A cysteine flanked by aspartates marks one side of the binding site on this HMA domain-containing protein from Mucilaginibacter. Beside that acidic loop lie strands bearing isoleucines and charged side chains, and the end of the target's chain. The binder is a 92-residue miniprotein that meets this surface with its second and third helices.

Target sequence: MIEIFKTNVENERQAKSLLVLLHQHFSSTEINFDLDDCDRILRVKGEKFCSLNIIKILADKGFECQALE

Starting binder: NNRNKRARGRLFISKKEQQELEEFVEYLVKKFPGAPKRTPKLAKILLEVMPDNLPKGIRILDQRIKKLEKSKNPNELELEFFKAFLDFVDSL

The two are predicted to dock like this:
Amino acid sequence: MIEIFKTNVENERQAKSLLVLLHQHFSSTEINFDLDDCDRILRVKGEKFCSLNIIKILADKGFECQALE
Amino acid sequence: NNRNKRARGRLFISKKEQQELEEFVEYLVKKFPGAPKRTPKLAKILLEVMPDNLPKGIRILDQRIKKLEKSKNPNELELEFFKAFLDFVDSL
Repeated sequence: MIEIFKTNVENERQAKSLLVLLHQHFSSTEINFDLDDCDRILRVKGEKFCSLNIIKILADKGFECQALE
Repeated sequence: NNRNKRARGRLFISKKEQQELEEFVEYLVKKFPGAPKRTPKLAKILLEVMPDNLPKGIRILDQRIKKLEKSKNPNELELEFFKAFLDFVDSL
């Protein structure tokens, strides 16, 4: 299962902080940002996770997050 | 001869077709060495999506092409890269 999100994360410091938090919630997933992408992509790959939880985690930290479909 | 219709009607691709897509993306990287480094990064992510959800991968790729075409000063090599990628996917 792979999900891709458009975000408004701006820099590596923000991305690293979010990755720590996301790994606490999704310990068996591969998670990375591509901040060079015009959509500042968040990639999440794993067997089972909820996209709505990912969106909420970013929103709670003040970041926009939308699944690409 | 409507090859585009054939590709867009499919839900997933075979392992052989996945390998062909991966090889074609590597070819595009060599063909467009002046394209931004972000270009092959997105393409490789889409190679992870397309095997199990080809329509989603095509939609994301098509939307990126349209976004670049509407931008004020698009990188021409990046746009050509993604258009060639979409054309190949449509030919499957």

All structures and binding effects described here come from prediction, and none has been measured. Each step makes substitutions in the parent sequence, the best binder found up to that point.

## Step 1: positions 45 and 53

Ile45Thr and Asn53Asp together are predicted to be helpful and enter the parent sequence. Threonine in helix 2 keeps the isoleucine's contacts with target Ile4 and Arg43, and its smaller, more polar side chain may suit that partly charged surface. Loop position 53 makes no lasting contact before or after, while binder Lys56 newly reaches target Glu69. Neither substitution can be credited alone.

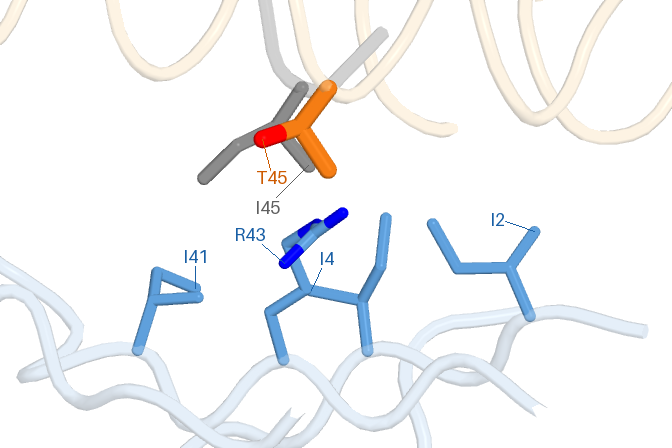
Ile45Thr near target Ile2, Ile4, Ile41 and Arg43, with the old side chain gray, the new one orange and target residues blue. Only one of the repeated predictions is pictured each time, with dashes for its possible hydrogen bonds; the text follows the consensus of the predictions, so the two can differ.

## Step 2: position 56

Lys56Arg, in helix 3, ranks about level with the parent sequence and is not kept. Arginine preserves the salt bridge to target Glu3 and the contact with Glu69. Its added hydrogen bonds to the backbone of target Ile2 and Leu68 bring no evident benefit.

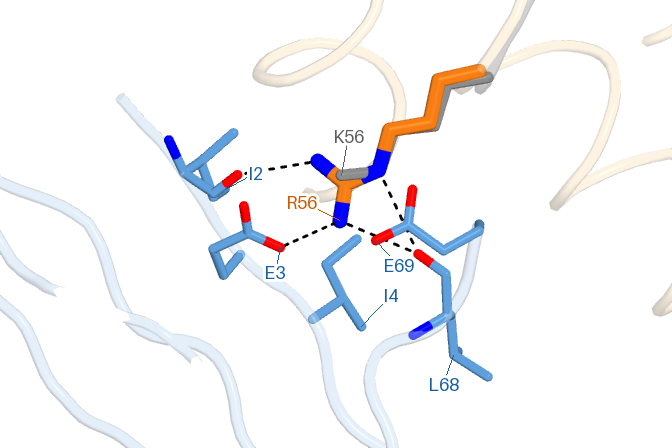
Lys56Arg with target Ile2, Glu3, Leu68 and Glu69.

## Step 3: position 42

Leu42Phe is predicted to strengthen binding and is retained. The leucine in helix 2 only grazes target Asp37, whereas the larger ring rests against target Ile41, plausibly burying more nonpolar surface. Binder Lys41 also gains a salt bridge to target Asp34, and binder Gln63 a hydrogen bond to the backbone of target Glu69, although binder Arg38 leaves target Asp37.

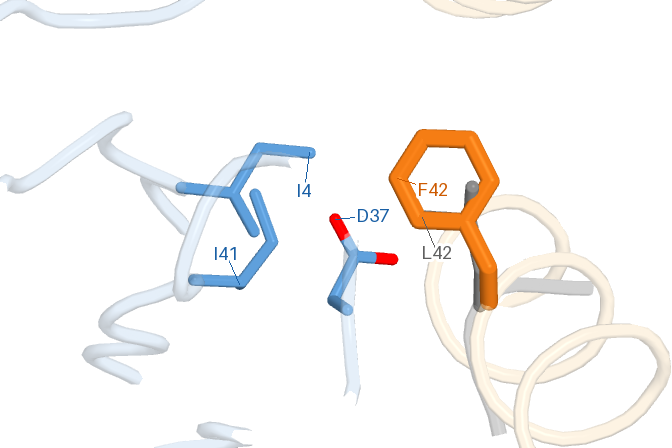
Leu42Phe beside target Ile4, Asp37 and Ile41.

## Step 4: positions 56 and 63

Lys56Leu with Gln63Tyr produces a large predicted loss. Leucine cannot form the salt bridge to target Glu3. Tyrosine trades the backbone hydrogen bond at target Glu69 for one to Asp39, and lies against Leu68. Binder Glu48 also loses its pairing with target Lys45, so the new contacts apparently fail to repay the broken ones.

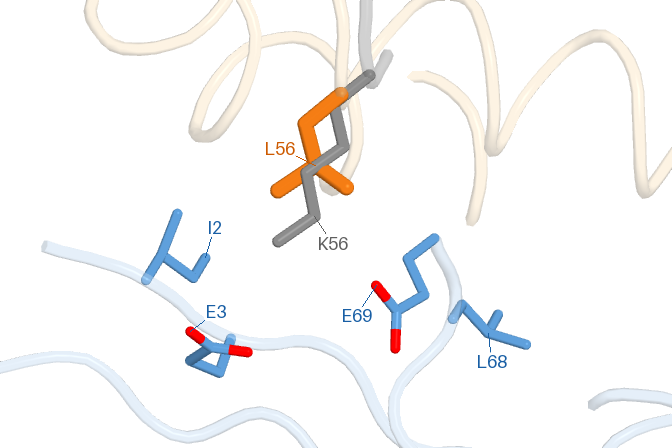
Lys56Leu near target Ile2, Glu3, Leu68 and Glu69.

## Step 5: positions 9 and 75

Gly9Lys and Asn75Asp are predicted to be harmless but offer no gain, so the parent sequence stands. Both lie in binder loops that do not consistently touch the target in either form.

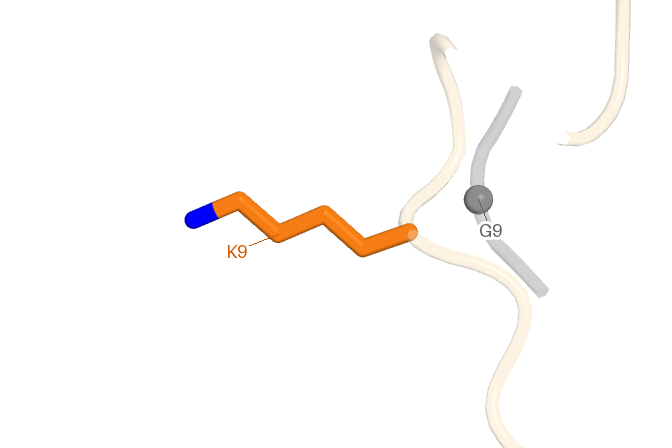
Gly9Lys, with no target residue close enough to be drawn.

## Step 6: positions 38, 49 and 64

With Arg38Lys, Val49Glu and Arg64Asn, the binder is far less likely to bind, by the model, and has no reliable placement. In the parent sequence, Arg38 touches target Asp36, Val49 touches target Ile2, and Arg64 forms salt bridges to target Asp37 and Asp39. Putting a charge against the isoleucine and removing one from the acidic loop could both contribute.

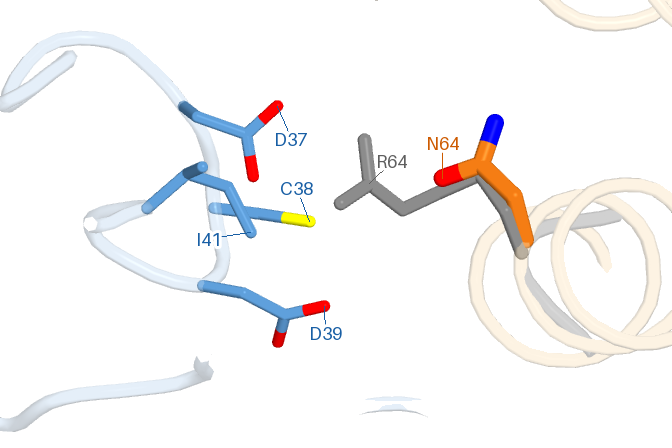
Arg64Asn, overlaid on the earlier pose, with target Asp37, Cys38, Asp39 and Ile41.

## Step 7: positions 56, 59 and 60

Lys56Glu, Arg59Lys and Ile60Ser rank far lower, and the model cannot settle on a complex. The original helix 3 residues all touch target Glu69, with Ile60 also covering target Ile4 and Leu68. Glutamate would probably repel target Glu3, and serine would leave that nonpolar patch exposed.

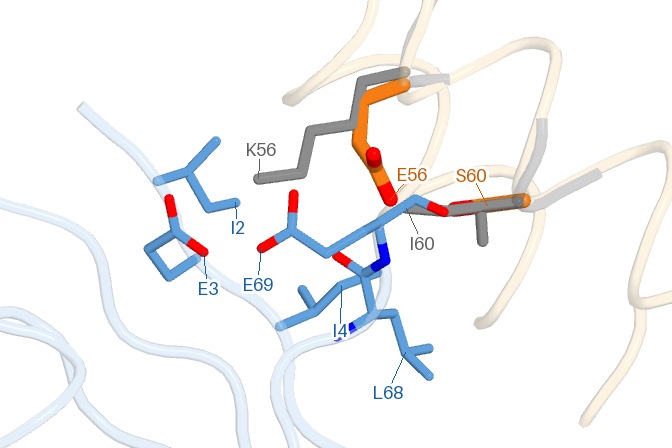
Lys56Glu and Ile60Ser, superimposed on the earlier pose, near target Ile2, Glu3, Ile4, Leu68 and Glu69.

## Step 8: positions 59 and 63

Arg59Tyr plus Gln63Arg is predicted to be very harmful. Tyrosine maintains contact with target Glu69, but the new arginine only brushes it and loses the glutamine's backbone hydrogen bond. That loss may matter, even though binder Lys56 gains a salt bridge to the same target residue.

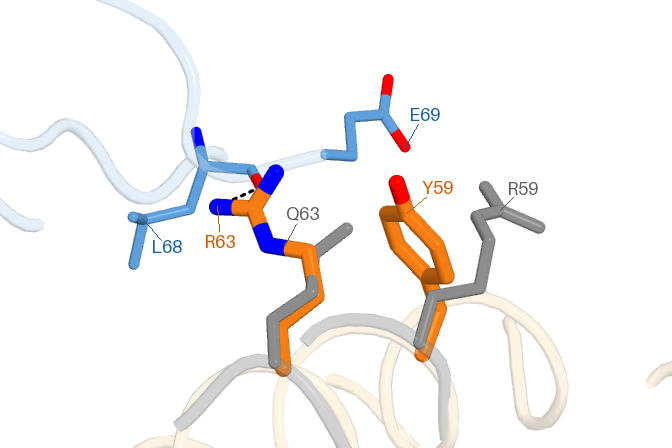
Arg59Tyr and Gln63Arg beside target Leu68 and Glu69.

## Step 9: positions 49 and 87

Val49Met and Asp87Glu leave the ranking essentially unchanged and are set aside. Methionine extends the valine's contact with target Ile2 to Ile4, while binder Thr45 loses target Ile4 and binder Arg59 loses target Glu69, perhaps an even exchange. Position 87, in helix 4, stays clear of the interface.

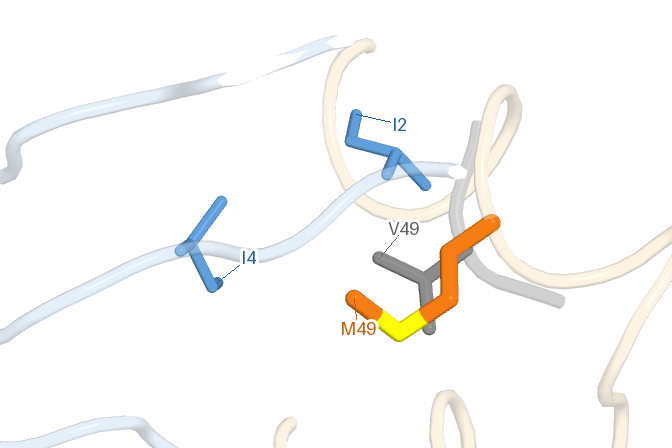
Val49Met against target Ile2 and Ile4.

## Step 10: position 48

Glu48Arg is predicted to weaken binding severely, leaving no dependable pose. The glutamate in helix 2 lies against target Ile2 and forms salt bridges to target Arg43 and Lys45. Reversing its charge presumably turns that attraction into repulsion.

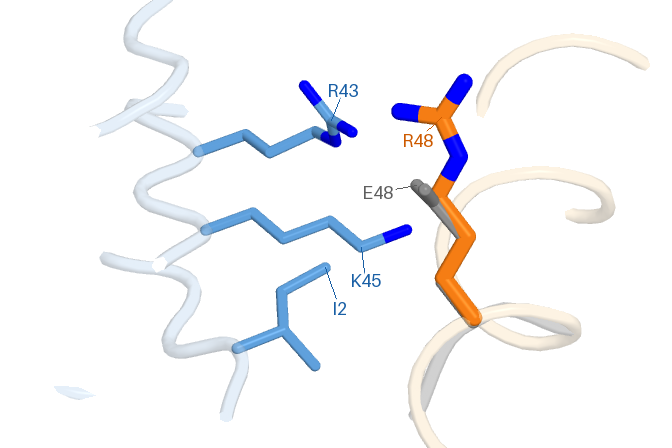
Glu48Arg, placed on the earlier pose, facing target Ile2, Arg43 and Lys45.

## Step 11: position 48

Glu48Thr also ranks far lower. The short, neutral threonine scarcely reaches target Ile2 and Arg43 and forms no salt bridge. Avoiding repulsion therefore seems insufficient: the position appears to need the glutamate's charge and reach.

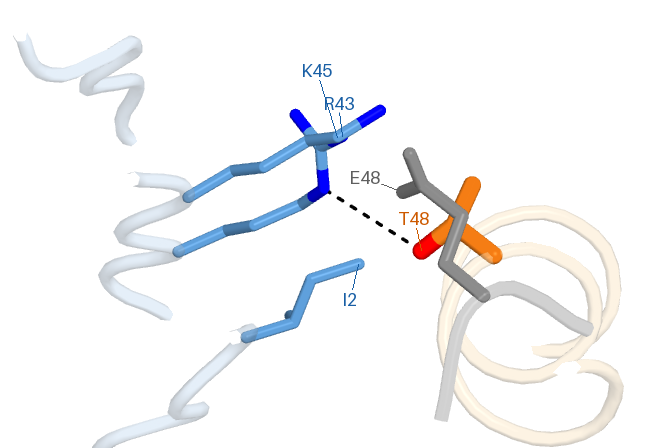
Glu48Thr with target Ile2, Arg43 and Lys45.

## Step 12: positions 46 and 63

A large predicted loss follows Leu46Asp and Gln63Val, with no trustworthy complex. Leu46 has only a marginal contact with target Ile4, so aspartate may instead disturb the binder's own packing. Valine's side chain cannot replace the glutamine's hydrogen bond to target Glu69.

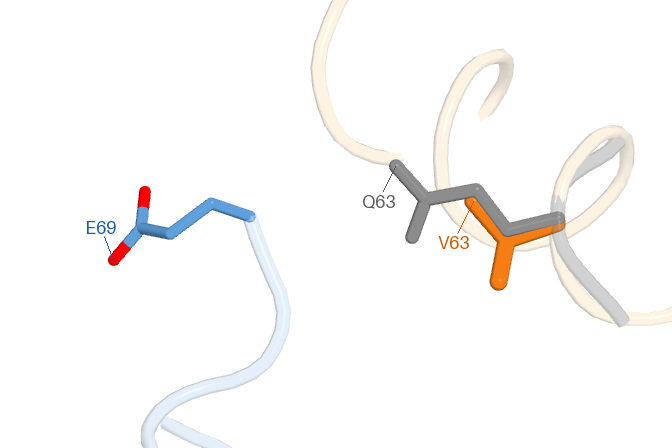
Gln63Val, mapped onto the earlier pose, near target Glu69.

## Step 13: positions 18, 31 and 51

Gln18Leu, Lys31Glu and Pro51Glu give a predicted gain and join the parent sequence. None of these positions, in helices 1 and 2, holds a contact with the target before or after. However, binder Asp52 now meets target Met1 and Ile2, and binder Val49 reaches target Ile4, while binder Arg59 leaves target Glu69. Removing the proline may let the end of helix 2 settle closer, but its effect is not isolated.

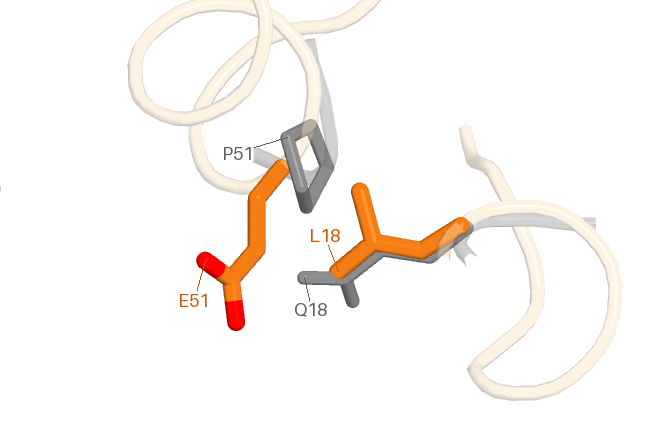
Gln18Leu and Pro51Glu, with no target residue near enough to show.

## Step 14: positions 49, 56 and 64

Val49Ala, Lys56Glu and Arg64Gln make binding much less likely, by the model, which finds no convincing arrangement. Alanine offers less surface to target Ile2 and Ile4, glutamate would face target Glu3, and glutamine has no charge for target Asp37 and Asp39. Any of these could be costly.

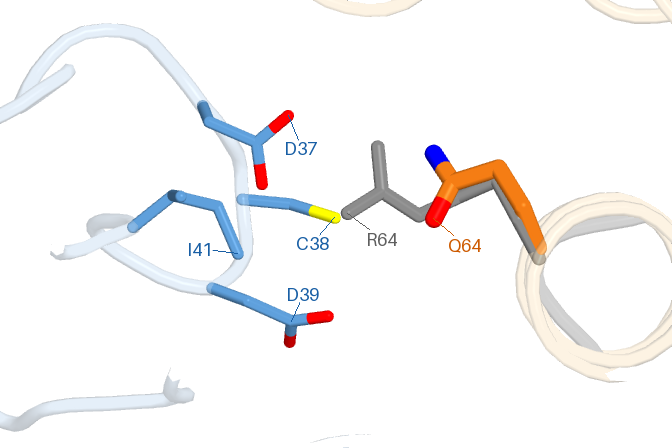
Arg64Gln, overlaid on the earlier pose, beside target Asp37, Cys38, Asp39 and Ile41.

## Step 15: positions 45 and 60

Thr45Trp with Ile60Tyr ranks much lower. Where threonine now only skims the target, tryptophan spreads across target Asn32, Asp34, Ile41 and Arg43. Tyrosine hydrogen-bonds to the backbone of target Leu68 but gives up target Ile4. Binder Phe42 shifts from target Ile41 to Leu68, suggesting that the bulky rings displace a better fit.

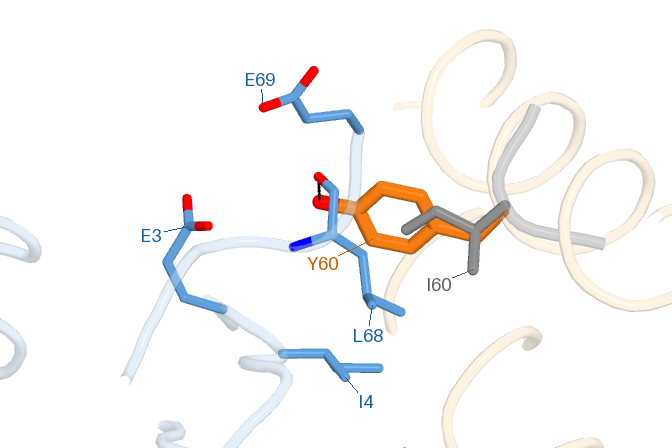
Ile60Tyr near target Glu3, Ile4, Leu68 and Glu69.

## Step 16: position 64

Arg64Leu is predicted to weaken binding. Arginine bridges to target Asp37 and Asp39 and lies against Cys38, whereas leucine sustains no contact. Binder Arg38 and Lys41 form new salt bridges to target Asp37 and Asp36, respectively, which may partly compensate.

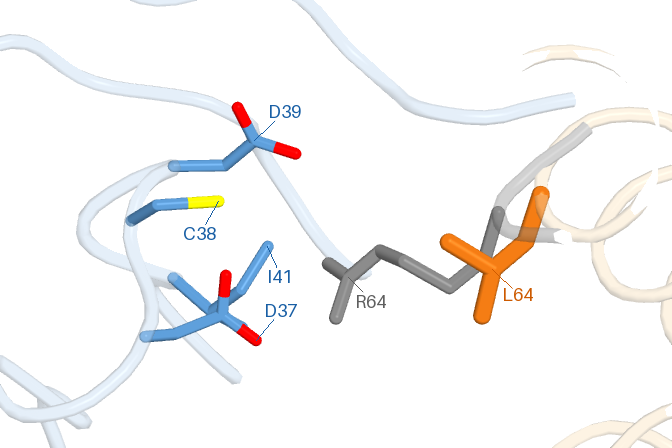
Arg64Leu with target Asp37, Cys38, Asp39 and Ile41.

## Step 17: positions 48 and 60

Glu48Pro and Ile60Thr are predicted to be strongly harmful, and the binder's placement becomes uncertain. Proline removes the charge facing target Arg43 and Lys45 and may distort helix 2. Threonine offers less nonpolar surface to target Ile4 and Leu68.

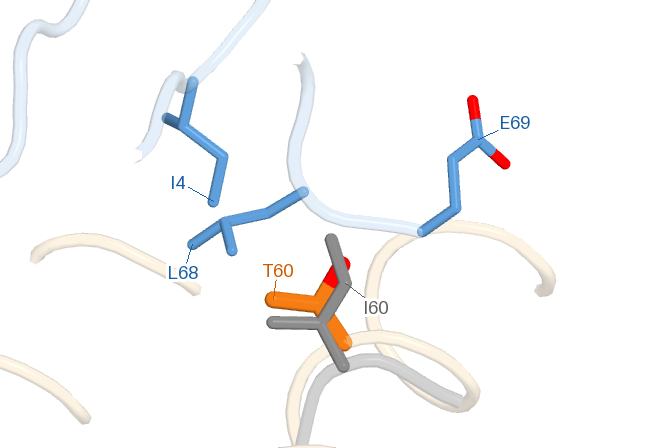
Ile60Thr, superimposed on the earlier pose, near target Ile4, Leu68 and Glu69.

## Step 18: position 56

Lys56Arg, now in the updated parent sequence, is again predicted to be neutral, and lysine stays. Arginine keeps the contacts with target Glu3 and Glu69 and adds a backbone hydrogen bond at target Ile2. The shared positive charge seems to be what counts.

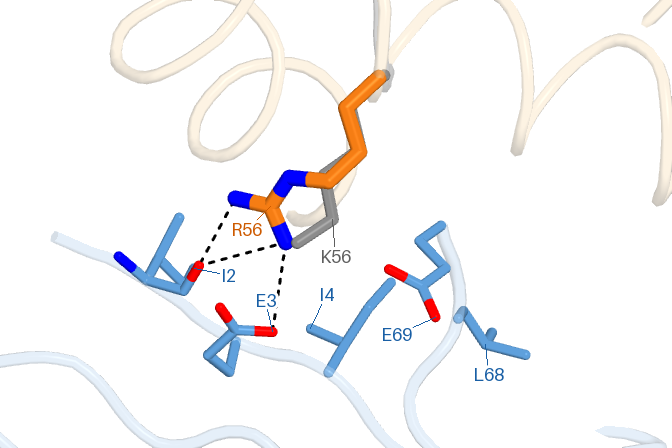
Lys56Arg beside target Ile2, Glu3, Leu68 and Glu69.

## Step 19: positions 42, 60 and 67

Phe42Met, Ile60Val and Lys67Arg bring a predicted loss. Methionine only grazes target Ile41, and valine no longer reaches target Ile4. Arginine keeps the salt bridge to target Asp39 and remains near the like-charged target Lys6, but loses target Cys38. Thinner packing is a plausible shared cause.

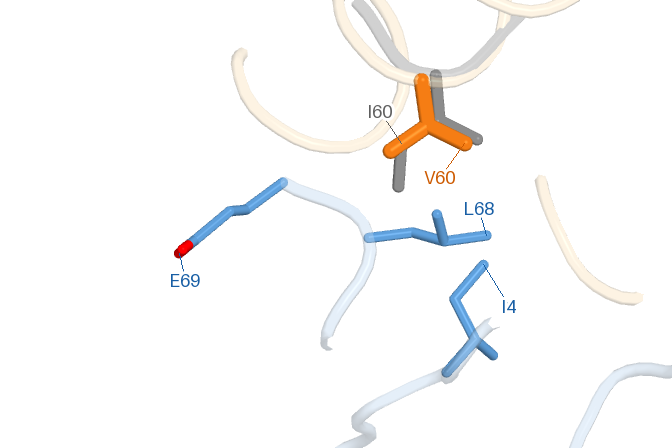
Ile60Val with target Ile4, Leu68 and Glu69.

## What the target asks of a binder

The best design is the parent sequence from step 13, which carries Gln18Leu, Lys31Glu, Leu42Phe, Ile45Thr, Pro51Glu and Asn53Asp. It ranks far above the starting binder, and its interface is predicted with confidence.

Final binder: NNRNKRARGRLFISKKELQELEEFVEYLVKEFPGAPKRTPKFAKTLLEVMEDDLPKGIRILDQRIKKLEKSKNPNELELEFFKAFLDFVDSL

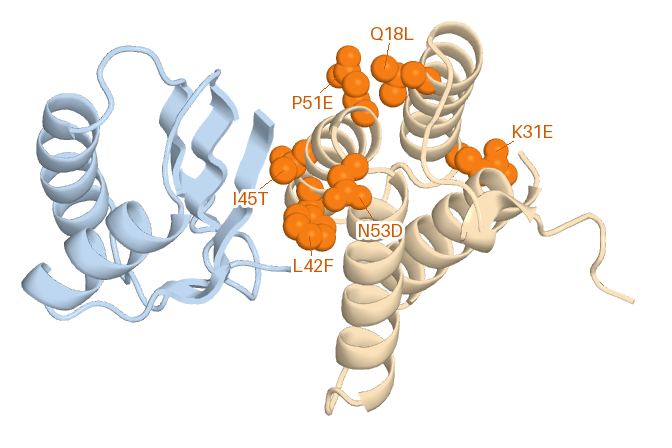
The final complex, with the target pale blue, the binder pale orange and side chains that differ from the start as orange spheres.

The predictions favor nonpolar contacts surrounded by complementary charges. Binder Phe42 covers target Ile41, a valine or methionine at binder position 49 covers target Ile2 and Ile4, and binder Ile60 spans target Ile4 and Leu68. Around them, the model prefers glutamate at binder position 48 for target Arg43 and Lys45, arginine at 64 for target Asp37 and Asp39, and lysine or arginine at 56 for target Glu3. Binder Arg38, Lys41 and Lys67 also line the acidic patch, and Gln63 hydrogen-bonds to the backbone of target Glu69, though none is tested alone.

The clearest changes to avoid are removing or reversing the charge at binder position 48 and removing it at 64. On the weaker evidence of combined substitutions, the predictions also disfavor losing the positive charge at 56, shrinking Ile60, replacing Gln63, and placing large rings at 45 and 60 together.